# Mutating a minibinder against a DUF4242 protein

The target is the DUF4242 domain-containing protein from Alsobacter soli.

Target sequence: MRHYIIERNIPRVGSLDRDQLRAAAAKSNECLREIGFDIQWVESFVTADKLFCHYLADSPETIRRHAEMSGFPATVITEVKKRIDPTTASPAM

Starting binder sequence: GSSAEKEVDEALDDFAKKYKGKFDKKEAMDLFKELKNSDDEDSEKNVKKRFKKLLKKLGGVSTEEVSALFFYFTIMFAVAPEEKKKAKKLSS

Structure prediction before any mutation:
């Protein structure tokens, strides 16, 4: 499976309370279970008016199917090619 | 009503202000209630398609705005367990 970042433009999403975010997560998980092994949700970051969601999926089409089932926007779907962090600066030993 | 229904009502009010009387809030709320009462996947898709068509007639609504509104409808159904309990009430 490949890694994707999904941007979801949702006005005022950063103002949702914990119960509303829990409901969104529960709906997402329900849809993930129906699709099965071809998709996994890793985490999401909630900003004022946009979500940045990290997913594993076999293709962008599976991500679009999940969005259609859940009713969540999938505004931009970007494939992650590589990951870096502070340890990337370390030389190979 | 419920706090979940209030959130949808406020989202629809924001939409009505933006489109200044071109948006039929009552028709939109009726379609939303029909979506709530849908009992199979095909009926749900049909109601969502009709809702998108209603919004598209406004001539300035992006696909993105439609999907964001559907996000709020989706979480409203999931957050409102009291409405599910009332639906199980068997008084006729």
């Amino acid at each position: 499976m490949r890694h994707y970042i999904i941007e979801r433009n949702i006005p005022r999403v950063g103002s949702l309370d914990r119960d509303q975010l829990r409901a969104a997560a529960a709906k997402s998980n329900e849809c993930l279970r129906e699709i099965g092994f071809d998709i996994q949700w890793v985490e999401s970051f909630v900003t004022a008016d946009k979500l940045f969601c990290h997913y594993l999926a076999d293709s962008p089409e599976t991500i679009r199917r999940h969005a259609e089932m859940s009713g969540f926007p999938a505004t931009v779907i970007t494939e992650v090619k590589k990951r870096i962090d502070p340890t990337t600066a370390s030389p190979a030993m | 009503g419920s706090s979940a229904e209030k959130e949808v009502d406020e989202a629809l009010d924001d939409f009505a202000k933006k489109y200044k009387g071109k948006f039929d809030k009552k028709e939109a709320m009726d379609l939303f209630k029909e979506l709530k009462n849908s009992d199979d996947e095909d009926s749900e898709k049909n109601v969502k398609k009709r809702f998108k068509k209603l919004l598209k007639k406004l001539g300035g609504v992006s696909t993105e705005e439609v999907s964001a509104l559907f996000f709020y409808f989706t979480i409203m159904f999931a957050v409102a367990p009291e409405e599910k309990k009332k639906a199980k009430k068997l008084s006729s």

All structures here are models, and the effects on binding are estimated from them without any experimental test.

## 1. Y72V and A78D

Binder Y72 rests on target I10 and hydrogen-bonds to the backbone of target P11, while binder A78 meets target A23. What happens with Y72V and A78D?

Predicted affinity is about the same, so the starting design remains the current lead. V72 keeps only I10, D78 makes no lasting contact, and the binder shifts. The contacts do not explain why these losses cost so little.

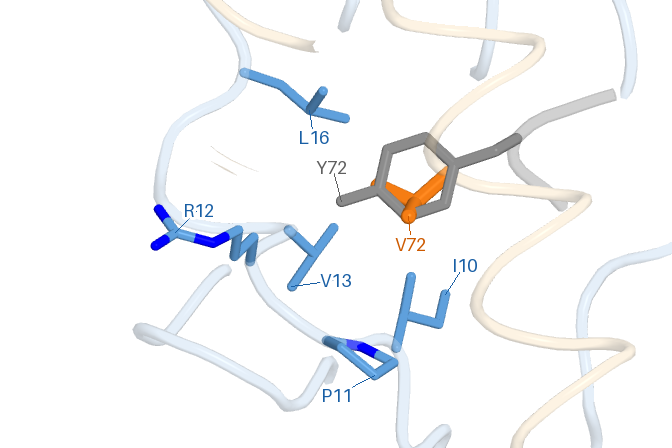
Y72V beside target I10, P11 and L16, with the old side chain gray, the new one orange and target residues blue. Dashes in these pictures mark polar contacts in a single prediction; the text follows the consensus of the predictions, so the two can differ.

## 2. A4N, E64D and A80G

Binder E64 hydrogen-bonds to target N9 and T75, whereas binder A4 and A80 have no stable partners. How do A4N, E64D and A80G fare together?

This design is expected to be a stronger binder and becomes the current lead. D64 keeps T75 but releases N9, N4 grazes target Q20, and G80 stays out of contact. The shorter acid may fit more comfortably beside T75, though no mutation can be credited separately.

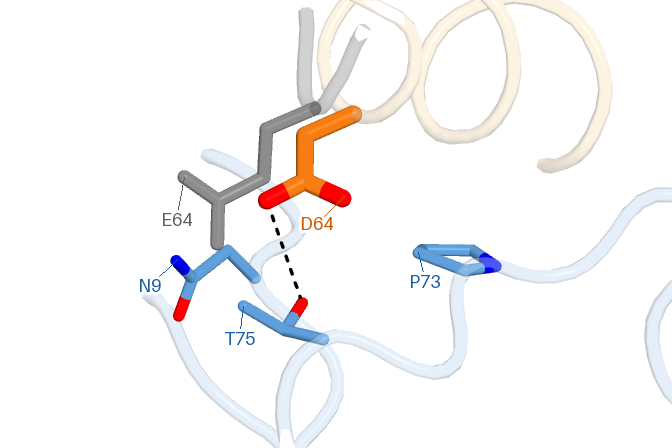
E64D beside target N9, P73 and T75.

## 3. E7V and E10K

On the binder's first helix, E7 lies against target L16 and E10 brushes target R12. What would you expect from E7V and E10K?

Predicted affinity hardly moves, and neither mutation is kept. V7 only skims target L16 and Q20, and K10 touches R12 despite their shared positive charge. A new hydrogen bond from binder Y72 to the backbone of target V13 may offset the repulsion.

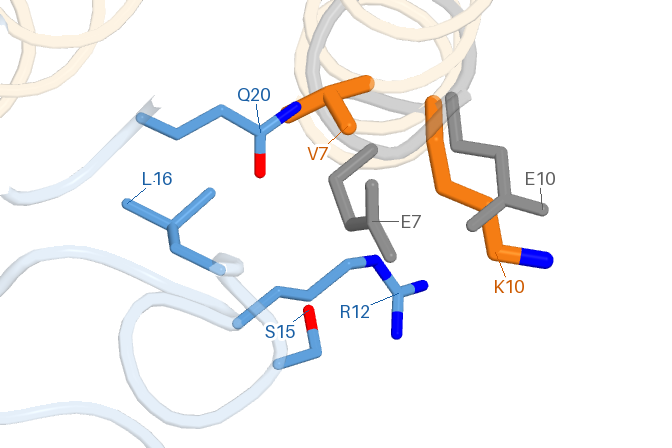
E7V and E10K near target R12, L16 and Q20.

## 4. A11V and V79L

Binder A11 has no regular contact, and V79, on the fourth helix, only just reaches target A23. What do the larger side chains of A11V and V79L do?

They are expected to enhance affinity, and both are carried forward. V11 meets target R12, and L79 lies across target D19, Q20 and A23. Binder E7 also gains a hydrogen bond to Q20. The added bulk probably fills gaps, since even polar residues offer carbon atoms to nestle against.

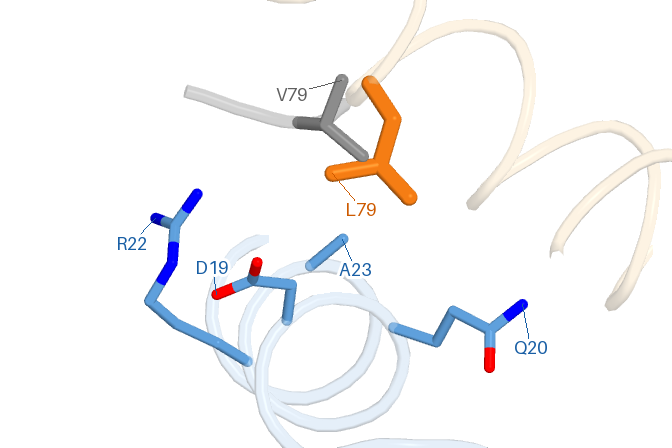
V79L beside target D19, Q20, R22 and A23.

## 5. F71V and L79N

Binder F71 sits among target I10, V13, L16, A24 and F72, and binder L79 covers target D19, Q20 and A23. Where do F71V and L79N take us?

Predicted affinity falls, and the current lead stays. V71 reaches only I10 and F72, N79 loses its hold, and neighboring binder residues shed contacts too. An underfilled hydrophobic pocket and a polar replacement for leucine could each contribute.

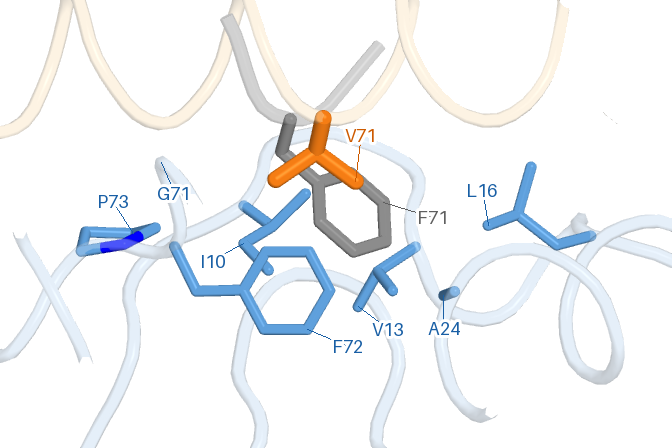
F71V among target I10, V13, L16, A24 and F72.

## 6. E10D and T74Q

Binder E10 now forms a salt bridge with target R12, and binder T74 leans on target K27 and F72. What follows from E10D and T74Q?

The design is expected to be a weaker binder and is set aside. D10 touches R12 without the salt bridge, perhaps for lack of reach. Q74 keeps K27 and hydrogen-bonds to the backbone of target S70, but leaves F72. The new bond apparently does not repay these losses.

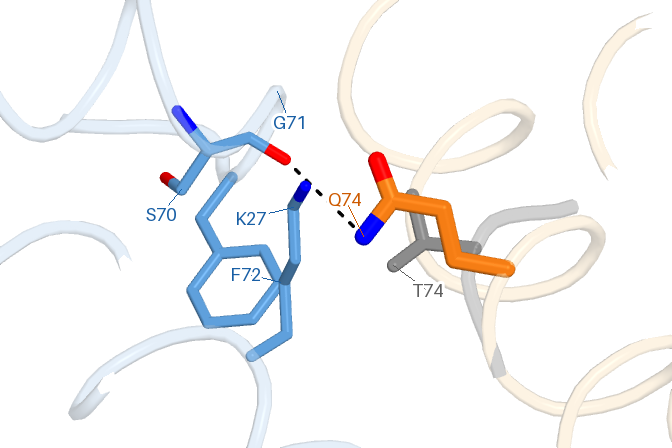
T74Q beside target K27, S70 and F72.

## 7. Y72M and A78S

Binder Y72 contacts target I10 and L16 and bonds to the P11 backbone, while binder A78 grazes target A23. How does the binder respond to Y72M and A78S?

Predicted affinity falls sharply, so both are dropped. M72 touches target I10, R12, V13 and L16 but lacks the hydrogen bond, S78 has no lasting partner, and binder F71 slips off V13 and L16. Since design 1 tolerates losing both the tyrosine and the alanine, the disturbance of F71 may matter more than the missing bond.

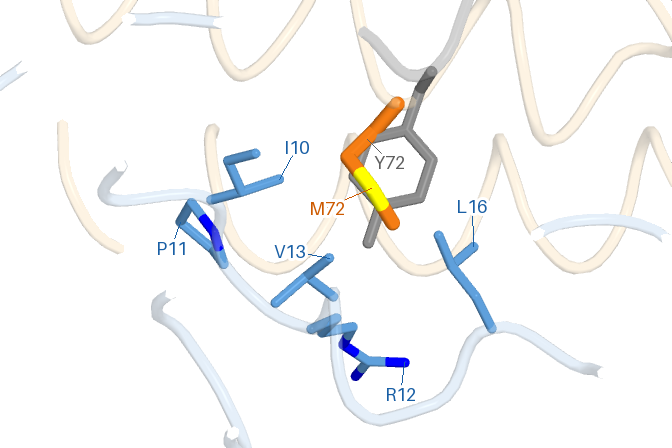
Y72M among target I10, P11, R12, V13 and L16.

## 8. E10K and I75V

Binder E10 pairs with target R12, and binder I75 fits against target L16, Q20, A23 and A24. What comes of E10K with I75V?

The pair is expected to reduce affinity and is not kept. K10 puts like charges together, and V75 retains only Q20. E10K also appears in the neutral design 3, which points toward the shorter valine, although E10 had no salt bridge to lose at that stage.

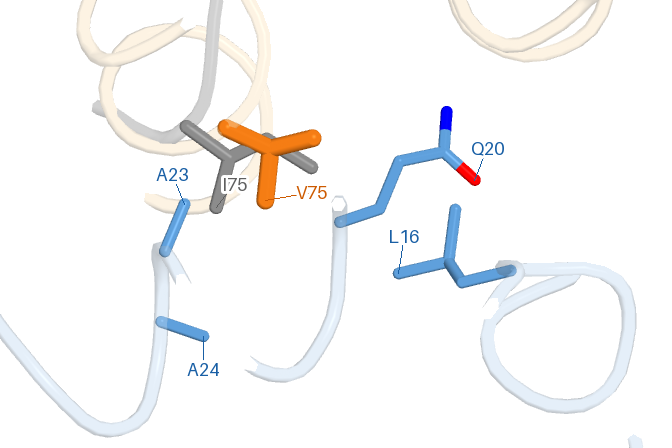
I75V beside target L16, Q20, A23 and A24.

## 9. E10Y and F71L

E10Y replaces the binder's glutamate opposite target R12, and F71L replaces its ring in the pocket around target I10 and F72. What is the effect?

This is expected to be a much weaker binder, and the current lead stands. The model cannot place it reliably, so its contacts are unknown. Losing the salt bridge and the pocket's ring together is a plausible cause.

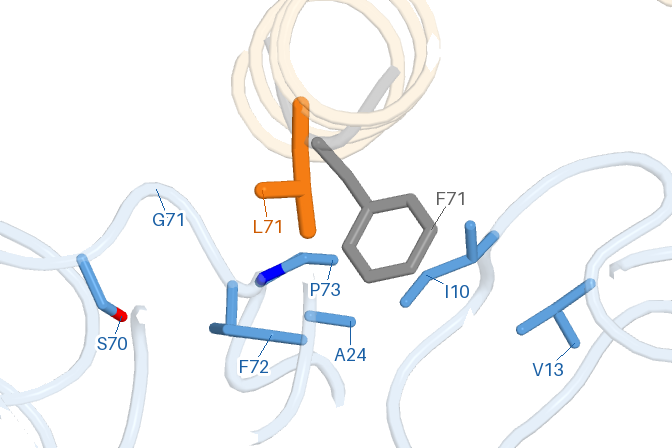
F71L near target I10, V13, A24 and F72.

## 10. S3T and F71L

Binder S3 lightly touches target D17 and Q20. What if the same pocket mutation, F71L, comes with S3T while binder E10 stays?

Again predicted affinity falls steeply, and the design is discarded. No trustworthy binding arrangement emerges. Because S3T is a mild change at the edge, suspicion settles on leucine, which is hydrophobic but lacks phenylalanine's broad, flat surface.

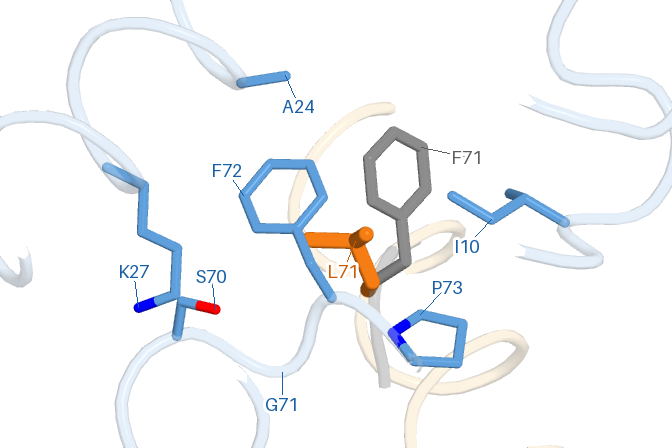
F71L near target I10, A24, K27 and F72.

## 11. E7K and F71L

Binder E7 hydrogen-bonds to target Q20, and binder F71 spans the hydrophobic pocket. How does E7K combine with F71L?

Predicted affinity falls, though less than in the previous two designs, and the current lead holds. K7 keeps the Q20 bond, adds one to the backbone of target S15, and forms a salt bridge with target D17. L71 touches only target F72. The polar gains may partly compensate for a poorly filled pocket.

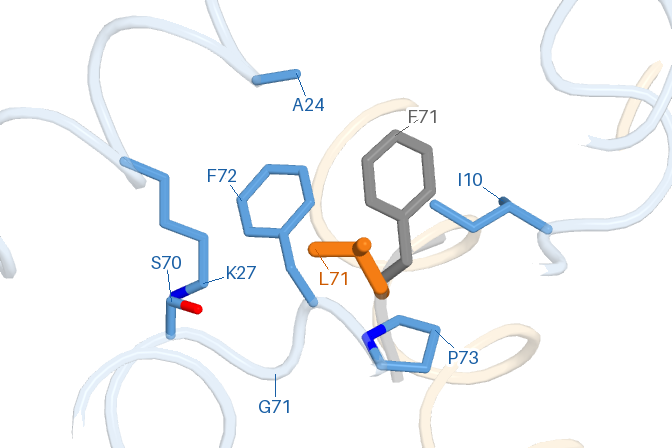
F71L with target I10, A24, F72 and P73.

## 12. I75K and E82V

Binder I75 lies against target L16, Q20, A23 and A24, and binder E82 makes a salt bridge with target R22. What do you make of I75K and E82V?

They are expected to reduce affinity greatly, and neither is retained. The modeled placement is too uncertain to read contacts from. Lysine probably brings charge onto a largely nonpolar patch, while valine cannot form the salt bridge.

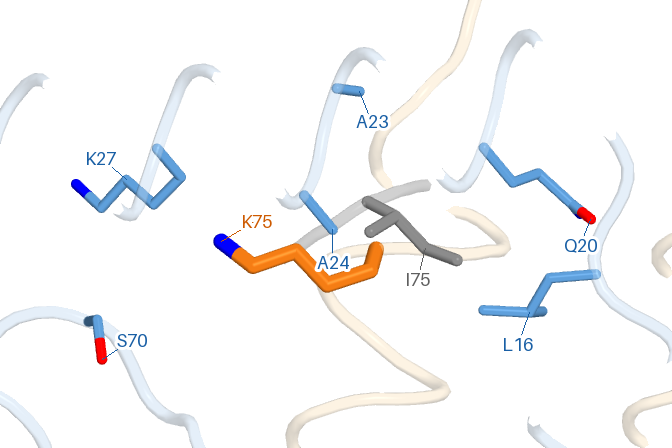
I75K near target L16, Q20, A23 and A24.

## 13. F51L and K86R

Neither F51, on the binder's third helix, nor K86, on its fourth, consistently touches the target. What might F51L and K86R do?

Predicted affinity rises, making this the current lead. Neither new residue engages the target. Elsewhere, binder S2 meets target D19 and binder Y72 bonds to the backbone of target V13, while some packing is lost. The effect may be indirect, as the contacts offer no clear explanation.

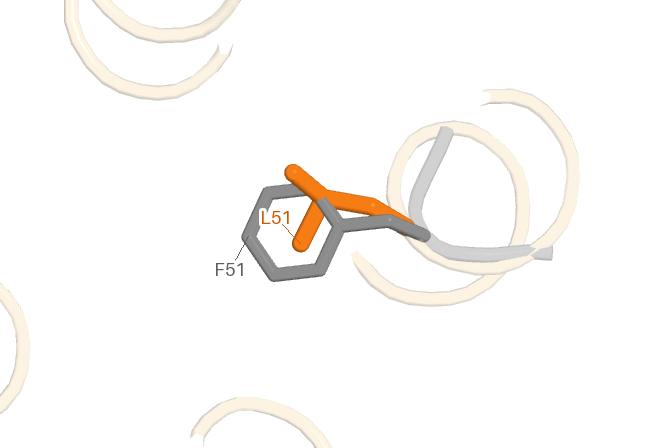
F51L, with no target residue near enough to show.

## 14. S3K, E41K and G59P

Binder S3 grazes target Q20, binder E41 sits near the similarly charged target E30, and G59 lies in a binder loop without a target partner. How do S3K, E41K and G59P work out?

The design is expected to be a stronger binder, and all three are kept. K3 forms a salt bridge with target D17, K41 forms one with E30, and P59 remains out of contact. Binder N4 and D64 gain hydrogen bonds to target Q20 and T75, respectively. Better charge matching is the likely reason, although proline might also stiffen the loop.

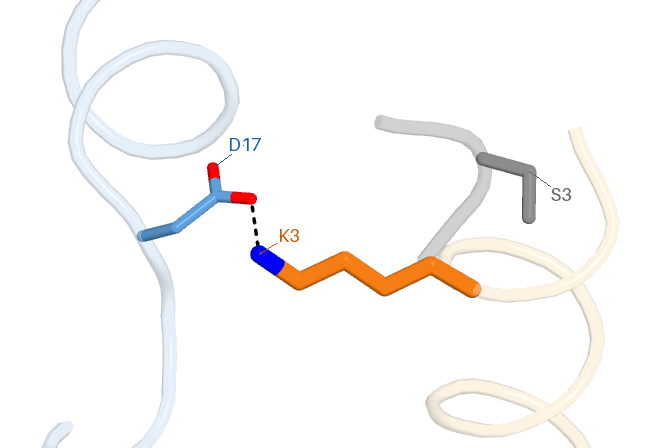
S3K beside target D17, with the old binder laid onto the new pose.

## 15. N4S and D64L

Binder N4 hydrogen-bonds to target Q20, as binder D64 does to target T75. What changes with N4S and D64L?

Predicted affinity falls a long way, so the current lead is unchanged. S4 scarcely reaches Q20, and L64 touches T75 without a hydrogen bond. Binder E10 and V11 also lose their packing against target R12. The two polar links may help hold the binder in register.

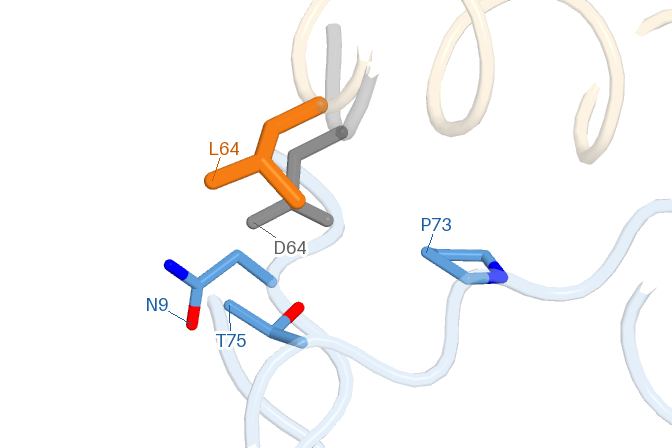
D64L beside target N9, P73 and T75.

## 16. D64E and A68E

Binder D64 bonds to target T75, and one helical turn away A68 skims target N9, I10, P11 and P73. What results from D64E and A68E?

This is expected to be a far weaker binder and is not adopted. E64 bonds to N9 and T75, and E68 presses against N9 and P11. Binder T74 and A78 gain contacts, while V11, Y72 and I75 lose some. The starting design already accommodates E64, so crowding or burial of charge at position 68 seems likelier, though neither mutation is tested alone.

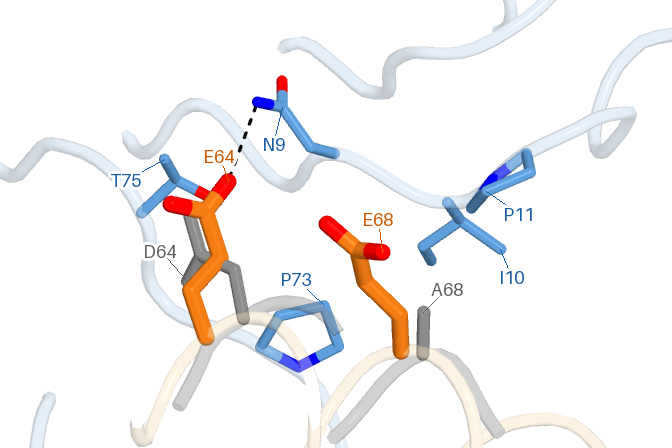
D64E and A68E near target N9, I10, P11, P73 and T75.

## What does this target want from a binder?

Design 14 is the best overall and is expected to be a much stronger binder than the start, with a confidently modeled interface. It carries S3K, A4N, A11V, E41K, F51L, G59P, E64D, V79L, A80G and K86R.

Final binder sequence: GSKNEKEVDEVLDDFAKKYKGKFDKKEAMDLFKELKNSDDKDSEKNVKKRLKKLLKKLPGVSTDEVSALFFYFTIMFALGPEEKKRAKKLSS

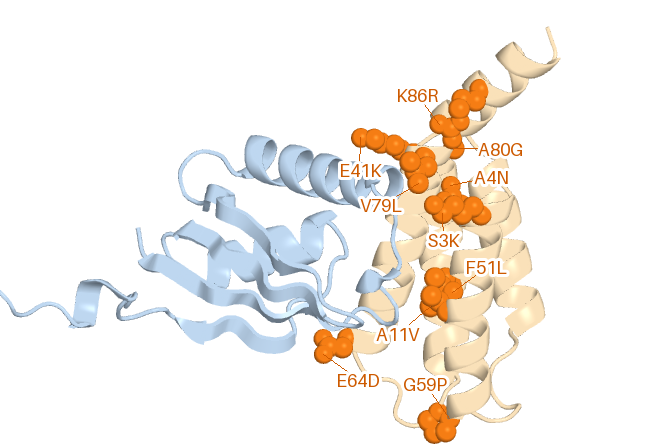
The final complex, with the target pale blue, the binder pale orange and side chains that differ from the start as orange spheres.

The predictions favor a hydrophobic center on the binder's fourth helix. F71 fills the pocket of target I10, V13, L16, A24 and F72, I75 covers target A23 and A24, and L79 extends the contact toward target D19 and Q20. Binder Y72 adds packing and backbone hydrogen bonds, although one design tolerates valine there. Compact side chains appear to suit binder positions 68 and 74.

Around this center, the models favor complementary charges: binder E10 and D14 against target R12, binder K3 against target D17, and binder K41 against target E30. Binder V11 adds nonpolar contact with R12, while binder N4 and D64 supply hydrogen bonds to target Q20 and T75.

They disfavor smaller side chains at binder position 71, valine or lysine at 75, glutamate at 68, and removal of the hydrogen bonds at 4 and 64. Because every design combines mutations, each of these preferences is an inference, with the ring at position 71 the best supported.